The target is a type II toxin-antitoxin system RelE/ParE family toxin: MKHVGVDQYWQRHDRLSPAIRKLVEHNFSVIKEYPNHPLLRLKKIDGIWSMRIGSRHRALAIEDGDTIIWFWIGTYRQYLKFIH

The starting binder was a nanobody, numbered here sequentially along its chain: QVQLQESGGGLVQPGGSLRLSCAASGFNSSIKAVGWFRQAPGKEREFVAASSRDGGSTNYADSVKGRFTISTDNAKNTVYLQMNSLNSGDTAVYYCAAKPGSSQNYSLREFYAYWGQGTQVTVSS

The predicted pose of the binder on its target:
């Protein structure tokens, strides 16, 4: 399974604190070995993936064939606007 | 692969009308809406209008309500933006974009996963 980030994802990612960016890096290393790891809280609803990044952040992706396309990352409060 | 291509931009006089088209291809079932955004020089990209794919919901920016109408032709996978009563404030590059997810929070550009390359609209006398 291949993971890619689009330009808007990286723009938001690069504005995150160094601490949160390190959590992102860690979580993607975990996905490669343990994609169902409970702390990731990885969910797929209607072809949309959400993943927990620490206690206060989430990332969103779309599944497209063998590829997971990450298009958004932000705070949990911002994520709530996506699901509502 | 999802692709969006805008067309129909051009030069128009104040008070005139123009219709933009967004040809869509490769949509998967996670894409639930198509929206129009615009960007004038030196400004941030701003929301214009959006329509759900099922046709049940539309939303317009306050600055275009009553002048612009979004519509769809599902047989052609094409979304239209009819723009009437144009003024100089409408001059911008117009982009269509595709939104995953069923929420009706259409004005938030950050939740649009796919974008076209844009078409220029210029309103000048």
């Amino acid at each position: 399974m291949k993971h890619v980030g689009v330009d808007q994802y990286w723009q938001r990612h690069d504005r995150l604190s160094p601490a949160i960016r390190k959590l992102v890096e860690h979580n993607f290393s975990v996905i490669k070995e343990y994609p169902n790891h409970p702390l990731l809280r990885l969910k797929k609803i209607d072809g949309i993936w959400s993943m927990r990044i620490g206690s206060r952040h989430r990332a969103l992706a779309i599944e497209d064939g063998d590829t997971i396309i990450w298009f958004w990352i932000g705070t949990y409060r911002q994520y709530l606007k996506f699901i509502h | 692969q999802v692709q969006l291509q805008e067309s129909g931009g051009g030069l128009v006089q104040p008070g005139g009308s123009l219709r933009l088209s967004c040809a869509a291809s490769g949509f998967n079932s996670s894409i639930k809406a198509v929206g129009w955004f615009r960007q004038a020089p030196g400004k941030e990209r701003e929301f214009v209008a959006a329509s759900s794919r099922d046709g049940g919901s539309t939303n317009y920016a306050d600055s275009v309500k009553g002048r612009f109408t979004i519509s769809t032709d599902n047989a052609k996978n094409t979304v239209y933006l009819q723009m009437n009563s144009l003024n100089s404030g409408d001059t911008a590059v117009y982009y269509c974009a595709a939104k995953p997810g069923s929420s009706q929070n259409y004005s938030l550009r950050e939740f649009y996963a796919y974008w076209g390359q844009g078409t220029q609209v210029t309103v000048s006398s």

All structures and changes in binding below come from computation, not from experiment.

## Design 1: S30G + E110Q + Y112H

In the binder's CDR1, S30 lay against target G47. In CDR3, E110 formed a salt bridge with target R12 and both packed against and hydrogen-bonded to W72, while the Y112 backbone bonded to target Q8.

Computed binding went down sharply, and the starting design remained the current lead. No reliable complex was predicted. Glutamine lacks the charge for a salt bridge, a plausible cost, although any of these mutations could have contributed.

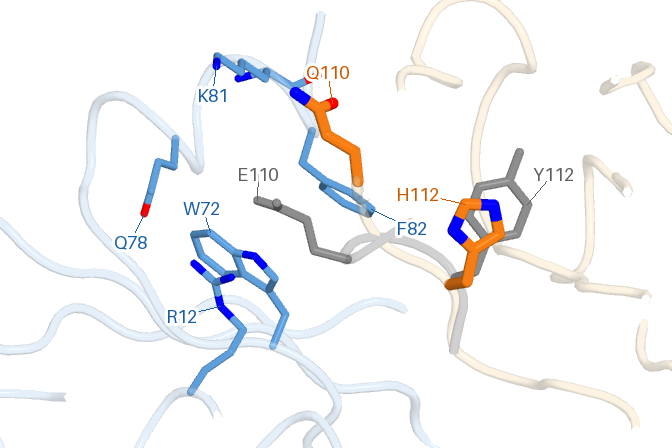
E110Q + Y112H laid onto the earlier pose, with old side chains gray, new ones orange, and target residues, including R12 and W72, blue. Dashes in these pictures mark polar contacts in a single prediction; the text goes by what most predictions agree on, which may be fewer bonds.

## Design 2: A113V

The methyl group of A113, in CDR3, rested on target F71. Valine came out ahead in the prediction, and this design became the current lead.

V113 kept the contact with target F71 and also reached I62, so its branched side chain probably covered these hydrophobic strand residues more fully. Nearby, binder S102 and N105 gained hydrogen bonds to target D46 and F82, respectively, although binder P100 and L108 lost some packing.

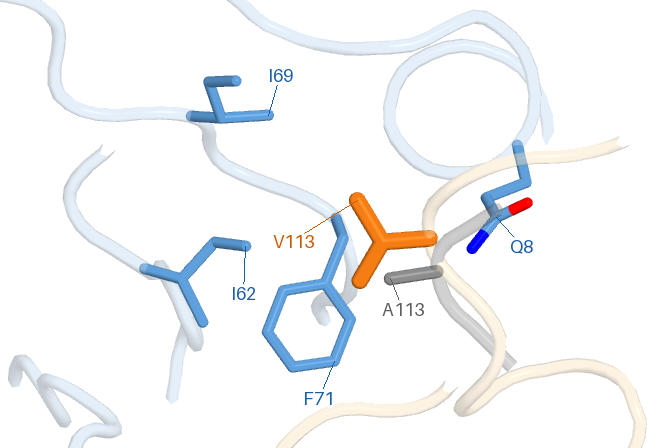
A113V beside target I62, I69 and F71.

## Design 3: N28T + S30I + V113I

In CDR1, N28 grazed target I62, E63 and D64, and S30 leaned on target I62. Binder V113 covered target I62 and F71. The combination came out behind the current lead in the prediction.

I30 touched target G47 and I62, T28 had no stable partner, and I113 reached the same residues as valine. Hydrogen bonds from binder N105 to target F82 and from binder Y114 to target D64 disappeared. The added bulk may have nudged CDR3 out of position.

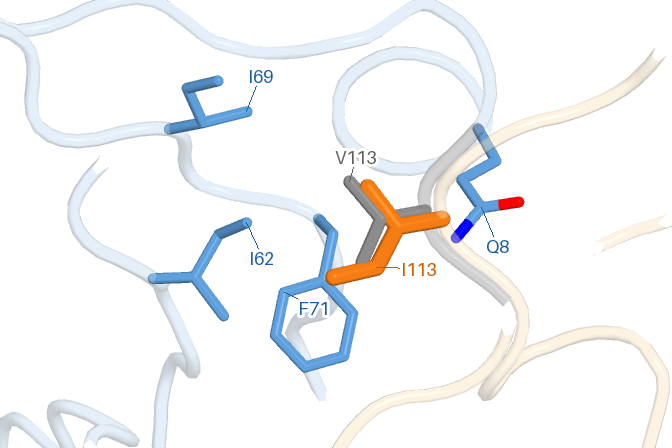
V113I with target Q8, I62, I69 and F71.

## Design 4: G101K + Y112G + V113F

Within CDR3, G101 skimmed target D46 and I48, the Y112 backbone bonded to target Q8, and V113 sat on target I62 and F71. With all three replaced, computed binding fell steeply.

The binder could not be placed with confidence. Removing one glycine and introducing another may have changed the loop's shape, and phenylalanine may have been too large for the valine site.

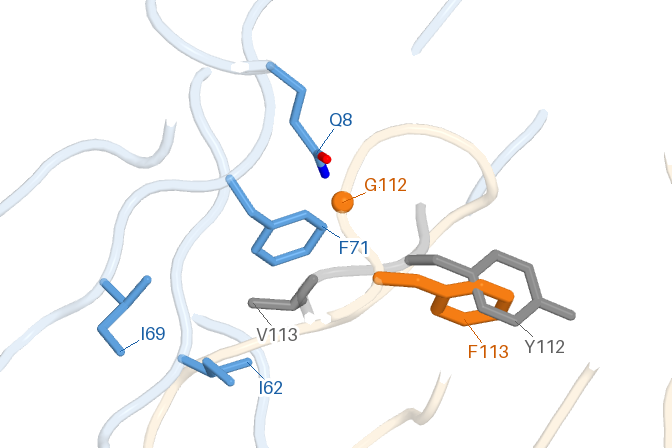
V113F + Y112G laid onto the earlier pose, near target Q8, I62 and F71.

## Design 5: S102K + Y112S + Y114K

Binder S102 hydrogen-bonded to target D46, and the Y112 backbone to target Q8. At the end of CDR3, Y114 lay on target I62 and I69 and bonded to D64. This design finished far behind in the prediction.

No dependable pose emerged. Lysine might seem suited to a neighboring aspartate, but it cannot reproduce tyrosine's flat packing surface, and losing both aromatic rings may have outweighed any charge attraction.

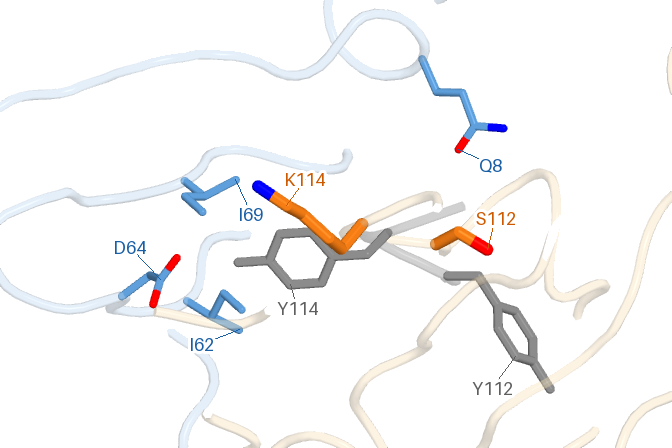
Y114K + Y112S near target Q8, I62, D64 and I69.

## Design 6: N28T + Q104K + Y106F

Binder N28 only brushed target I62, E63 and D64, while Q104 and Y106 in CDR3 had no persistent target contact. Computed binding went up, and all three mutations joined the current lead.

T28 lightly touched target E63, K104 did the same at target H84, and F106 remained unengaged. Binder P100 and S103 gained packing on target F82, and S103 bonded to the backbone of target K81, while binder S102 lost its bonds to target D46. The mutated residues' own contacts explain little; CDR3 may have settled closer to the target's C-terminal helix.

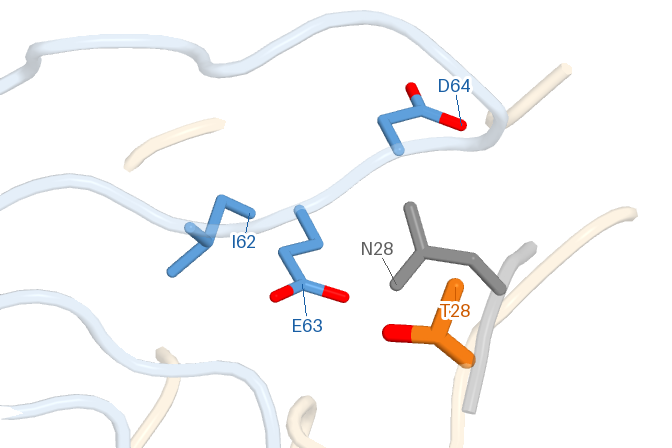
N28T beside target I62, E63 and D64.

## Design 7: K99R + N105S + R109E

In CDR3, K99 had no lasting target partner, N105 hydrogen-bonded to the backbone of target K81, and R109 grazed target Q8. The new design came out ahead in the prediction and was carried forward as the current lead.

R99 now lay against target F82, whereas S105 and E109 held no regular contact. Binder K104 gained a backbone-to-backbone hydrogen bond with target H84, and binder F111 reached target L60, though S103 let go of target K81 and F82. Arginine's flat guanidinium group suits an aromatic neighbor and may have helped, but it was not tested alone.

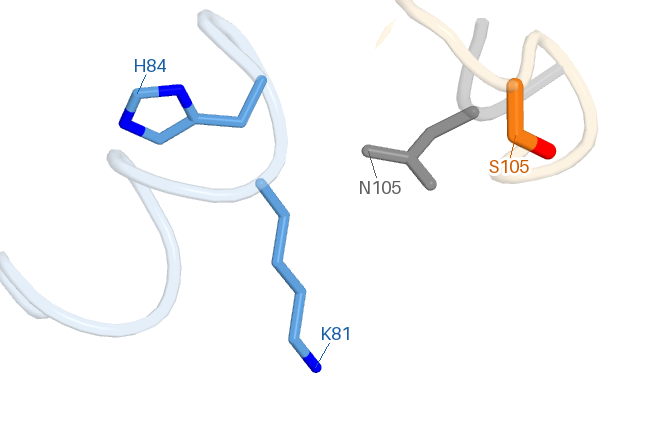
N105S near target K81 and H84.

## Design 8: E110M

Binder E110 paired with target R12, packed on and hydrogen-bonded to target W72, and bonded through its backbone to target Q8. This single mutation sent computed binding far down.

M110 still lay against target R12 and W72, but the polar interactions were gone, and binder V113 lost target I62. Nonpolar packing apparently could not replace a carboxylate able to engage both arginine's positive charge and tryptophan's ring NH.

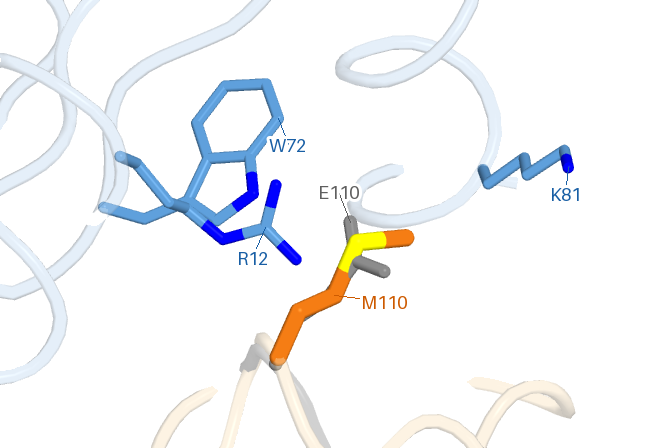
E110M with target R12, W72 and K81.

## Design 9: G101T + S102G + L108F

In CDR3, G101 made glancing contact with target I48 and F82, S102 with target F82 and I83, and L108 packed against target K81. The prediction put this design far behind the current lead.

With no trustworthy pose, the contacts offer no explanation. One possibility is that position 101 needs glycine's small size or backbone freedom, which would also fit the earlier design containing G101K.

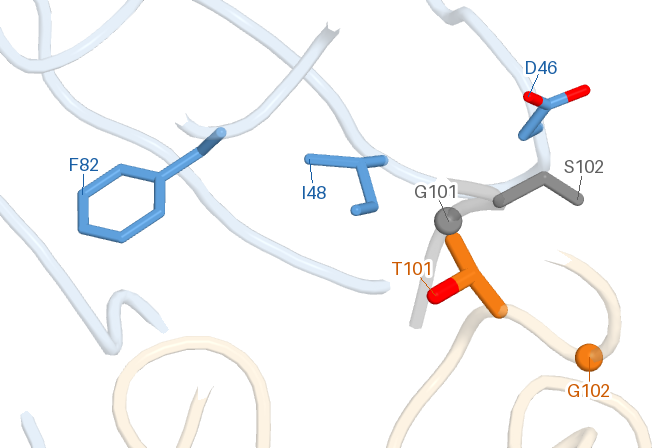
G101T + S102G near target D46, I48 and F82.

## Design 10: Y112L

Binder Y112 engaged target Q8 through a backbone hydrogen bond. When leucine took its place, computed binding dropped sharply, and no convincing complex was found.

That contact does not explain the loss, since leucine has the same backbone atoms. The tyrosine side chain may instead support the shape of CDR3, consistent with the results for designs carrying histidine, glycine or serine here.

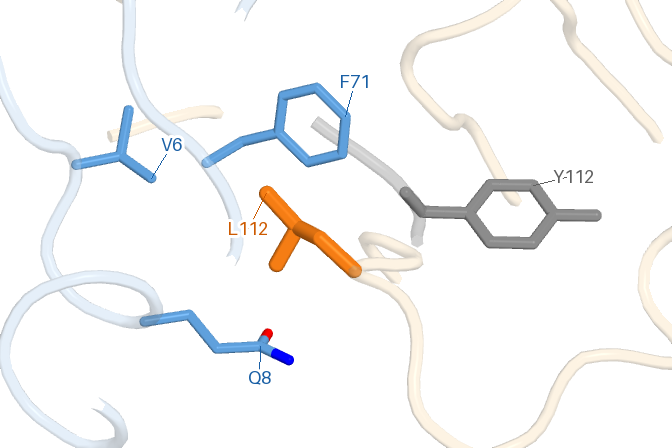
Y112L beside target V6, Q8 and F71.

## Design 11: R99Q + P100A + Y114H

Binder R99 rested on target F82, and P100 nestled among target I48, I62, F71 and F82. Binder Y114 touched target I62 and bonded to D64. Together, these CDR3 mutations came out far behind in the prediction.

The binding pose was uncertain. Each replacement shrank a side chain that met hydrophobic target surface, so lost packing is a likely cause, though the individual effects cannot be separated.

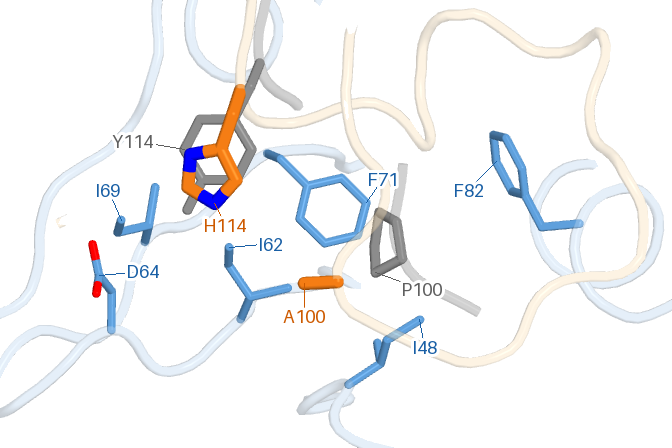
P100A + Y114H among target I48, I62, D64, F71 and F82.

## Design 12: I31W + S103Y + E110D

I31, in CDR1, barely reached target I62, and binder S103 bonded to the backbone of target H84. Binder E110 engaged target Q8, R12 and W72. Computed binding went down by a wide margin.

W31 packed on target I62 and Y103 on target I48 and I83, but binder R99 and P100 both lost target F82. D110 kept target Q8 and R12 and touched F82, yet lost W72. Aspartate may be too short to serve as glutamate did, and the new rings may have displaced existing packing.

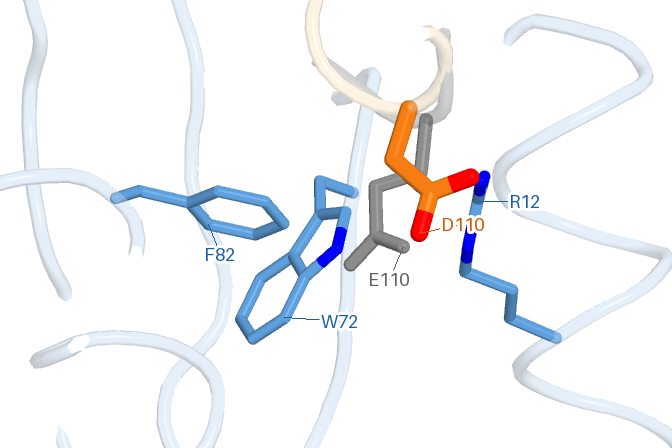
E110D with target R12, W72 and F82.

## Design 13: P100L

Binder P100 occupied the hydrophobic patch formed by target I48, I62, F71 and F82. Leucine left the design far behind in the prediction, without a reliable pose.

Hydrophobicity alone therefore seemed insufficient. Proline's compact ring also restrains the backbone, and it probably both fitted the patch and held CDR3 in shape.

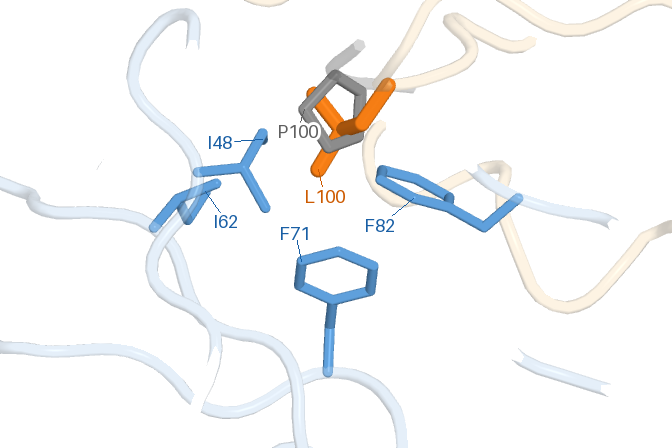
P100L among target I48, I62, F71 and F82.

## Design 14: F106P + L108G + V113I

In CDR3, F106 had no consistent target contact, L108 lay against target K81, and V113 covered target I62 and F71. A large fall in computed binding followed.

I113 retained valine's partners, but neither P106 nor G108 held the target. Binder P100, K104 and F111 lost interactions with target F82, H84 and K81, respectively. The new proline and glycine may have reshaped the loop where it met the target's C-terminal end.

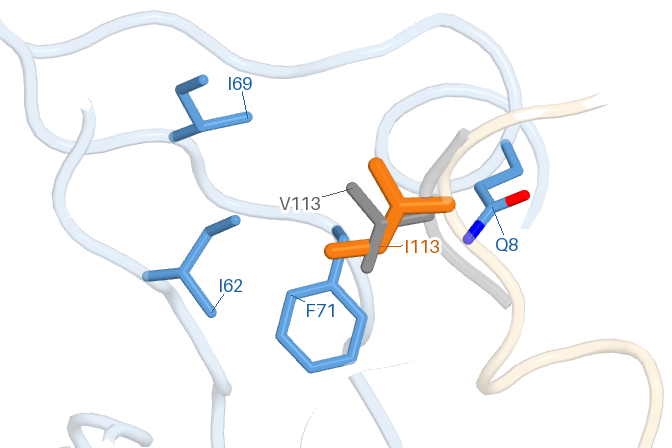
V113I near target I62, I69 and F71.

## Design 15: G56S + L108G + V113I

G56, in CDR2, had no stable partner on the target. Binder L108 touched target K81, and V113 touched target I62 and F71. This combination also came out far behind in the prediction.

S56 and G108 were unengaged, and I113 added no partners. Binder P100 lost target F82, while E110 lost its salt bridge to target R12 and its hydrogen bond to W72. Sharing L108G + V113I with the previous design makes that pair the likely cause, without isolating either mutation.

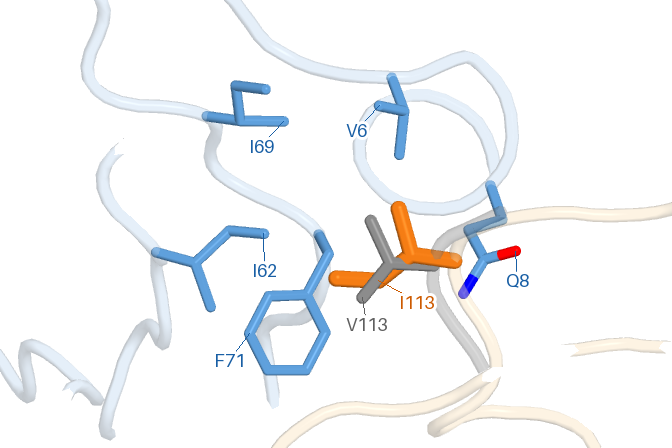
V113I with target V6, Q8, I62 and F71.

## Design 16: F111L

The ring of F111, in CDR3, spanned target L60 and W72 on the strands and K81 and F82 on a helix. Computed binding went down with leucine.

L111 retained only target F82. Binder R99 and P100 lost packing on target F82 and F71, respectively, while CDR1 picked up contacts with target E63 and D64. Leucine was probably too small to bridge strands and helix as the ring had.

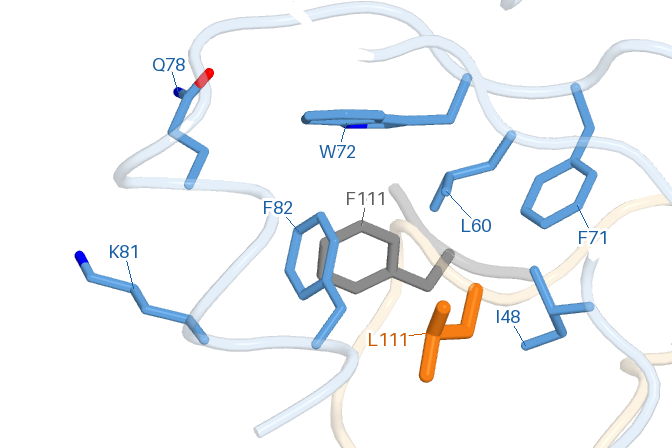
F111L among target L60, W72, K81 and F82.

## Design 17: P100M + K104N + F111Y

Binder P100 sat among target I48, I62, F71 and F82. Binder K104 packed against and paired backbones with target H84, and F111 touched target L60, W72, K81 and F82. The design trailed the current lead by a long way in the prediction.

No pose could be assigned confidently. Losing proline may have been enough, as it was with P100L, so the effect of the added tyrosine hydroxyl remained unknown.

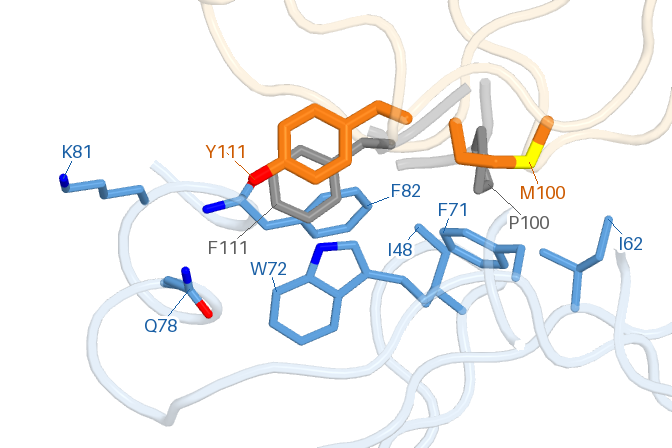
F111Y + P100M near target I48, I62, F71, W72 and F82.

## Design 18: S30L + R99L + K104T

Binder S30 lay against target G47, R99 against target F82, and K104 alongside target H84. Replacing them brought computed binding down steeply.

L30 only skimmed target D46, G47, I62 and E63. L99 had no steady partner, and T104 merely brushed target H84, without the backbone bond. Binder S103 gained packing on target F82, apparently too little to offset the loosening at the mutated sites.

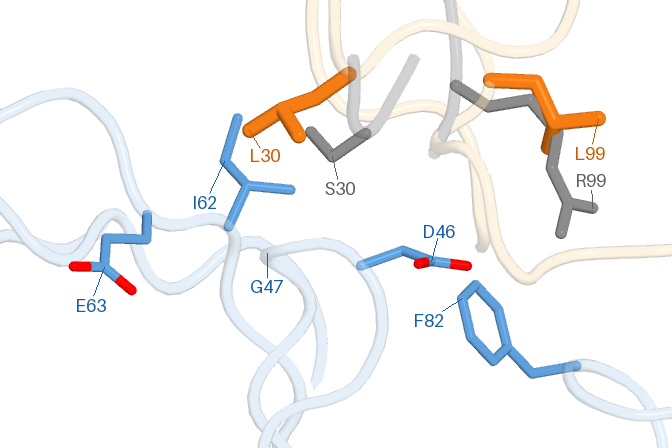
S30L + R99L near target D46, G47, I62, E63 and F82.

## The resulting binder and what the target favors

Design 7 was the best overall, far ahead of the starting nanobody in predicted binding. It carried N28T + K99R + Q104K + N105S + Y106F + R109E + A113V, and its interface was modelled with confidence.

Its sequence was: QVQLQESGGGLVQPGGSLRLSCAASGFTSSIKAVGWFRQAPGKEREFVAASSRDGGSTNYADSVKGRFTISTDNAKNTVYLQMNSLNSGDTAVYYCAARPGSSKSFSLEEFYVYWGQGTQVTVSS

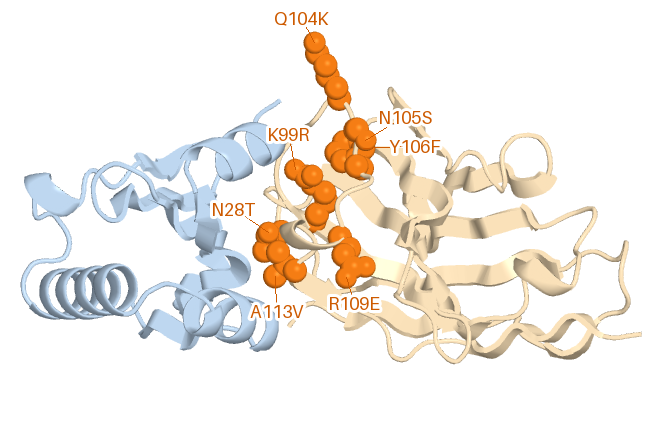
The whole final complex, with the target pale blue, the binder pale orange, and side chains that differ from the start as orange spheres.

The predictions favored a CDR3 closely fitted to the target's hydrophobic strands and C-terminal helix. Single mutations gave the clearest evidence: compact proline at binder position 100, glutamate at 110 for target R12 and W72, an aromatic phenylalanine at 111, and valine at 113 for target I62 and F71. Tyrosine was also favored at 112, perhaps to support the loop.

Evidence for the surrounding binder residues came only from combined mutations. It favored keeping small S30 against target G47, R99 on target F82, K104 along target H84, L108 on target K81, and Y114 between target I62 and D64. Binder K32 also formed a salt bridge with target D46 in the final model, but was never varied.

The predictions disfavored removing the charge at binder position 110 or treating leucine as a substitute for the rings at 100, 111 and 112. Combinations that shortened E110, enlarged V113, or added or removed CDR3 glycines also came out behind, so the favored binder matched the target in shape and charge without simply adding hydrophobic bulk.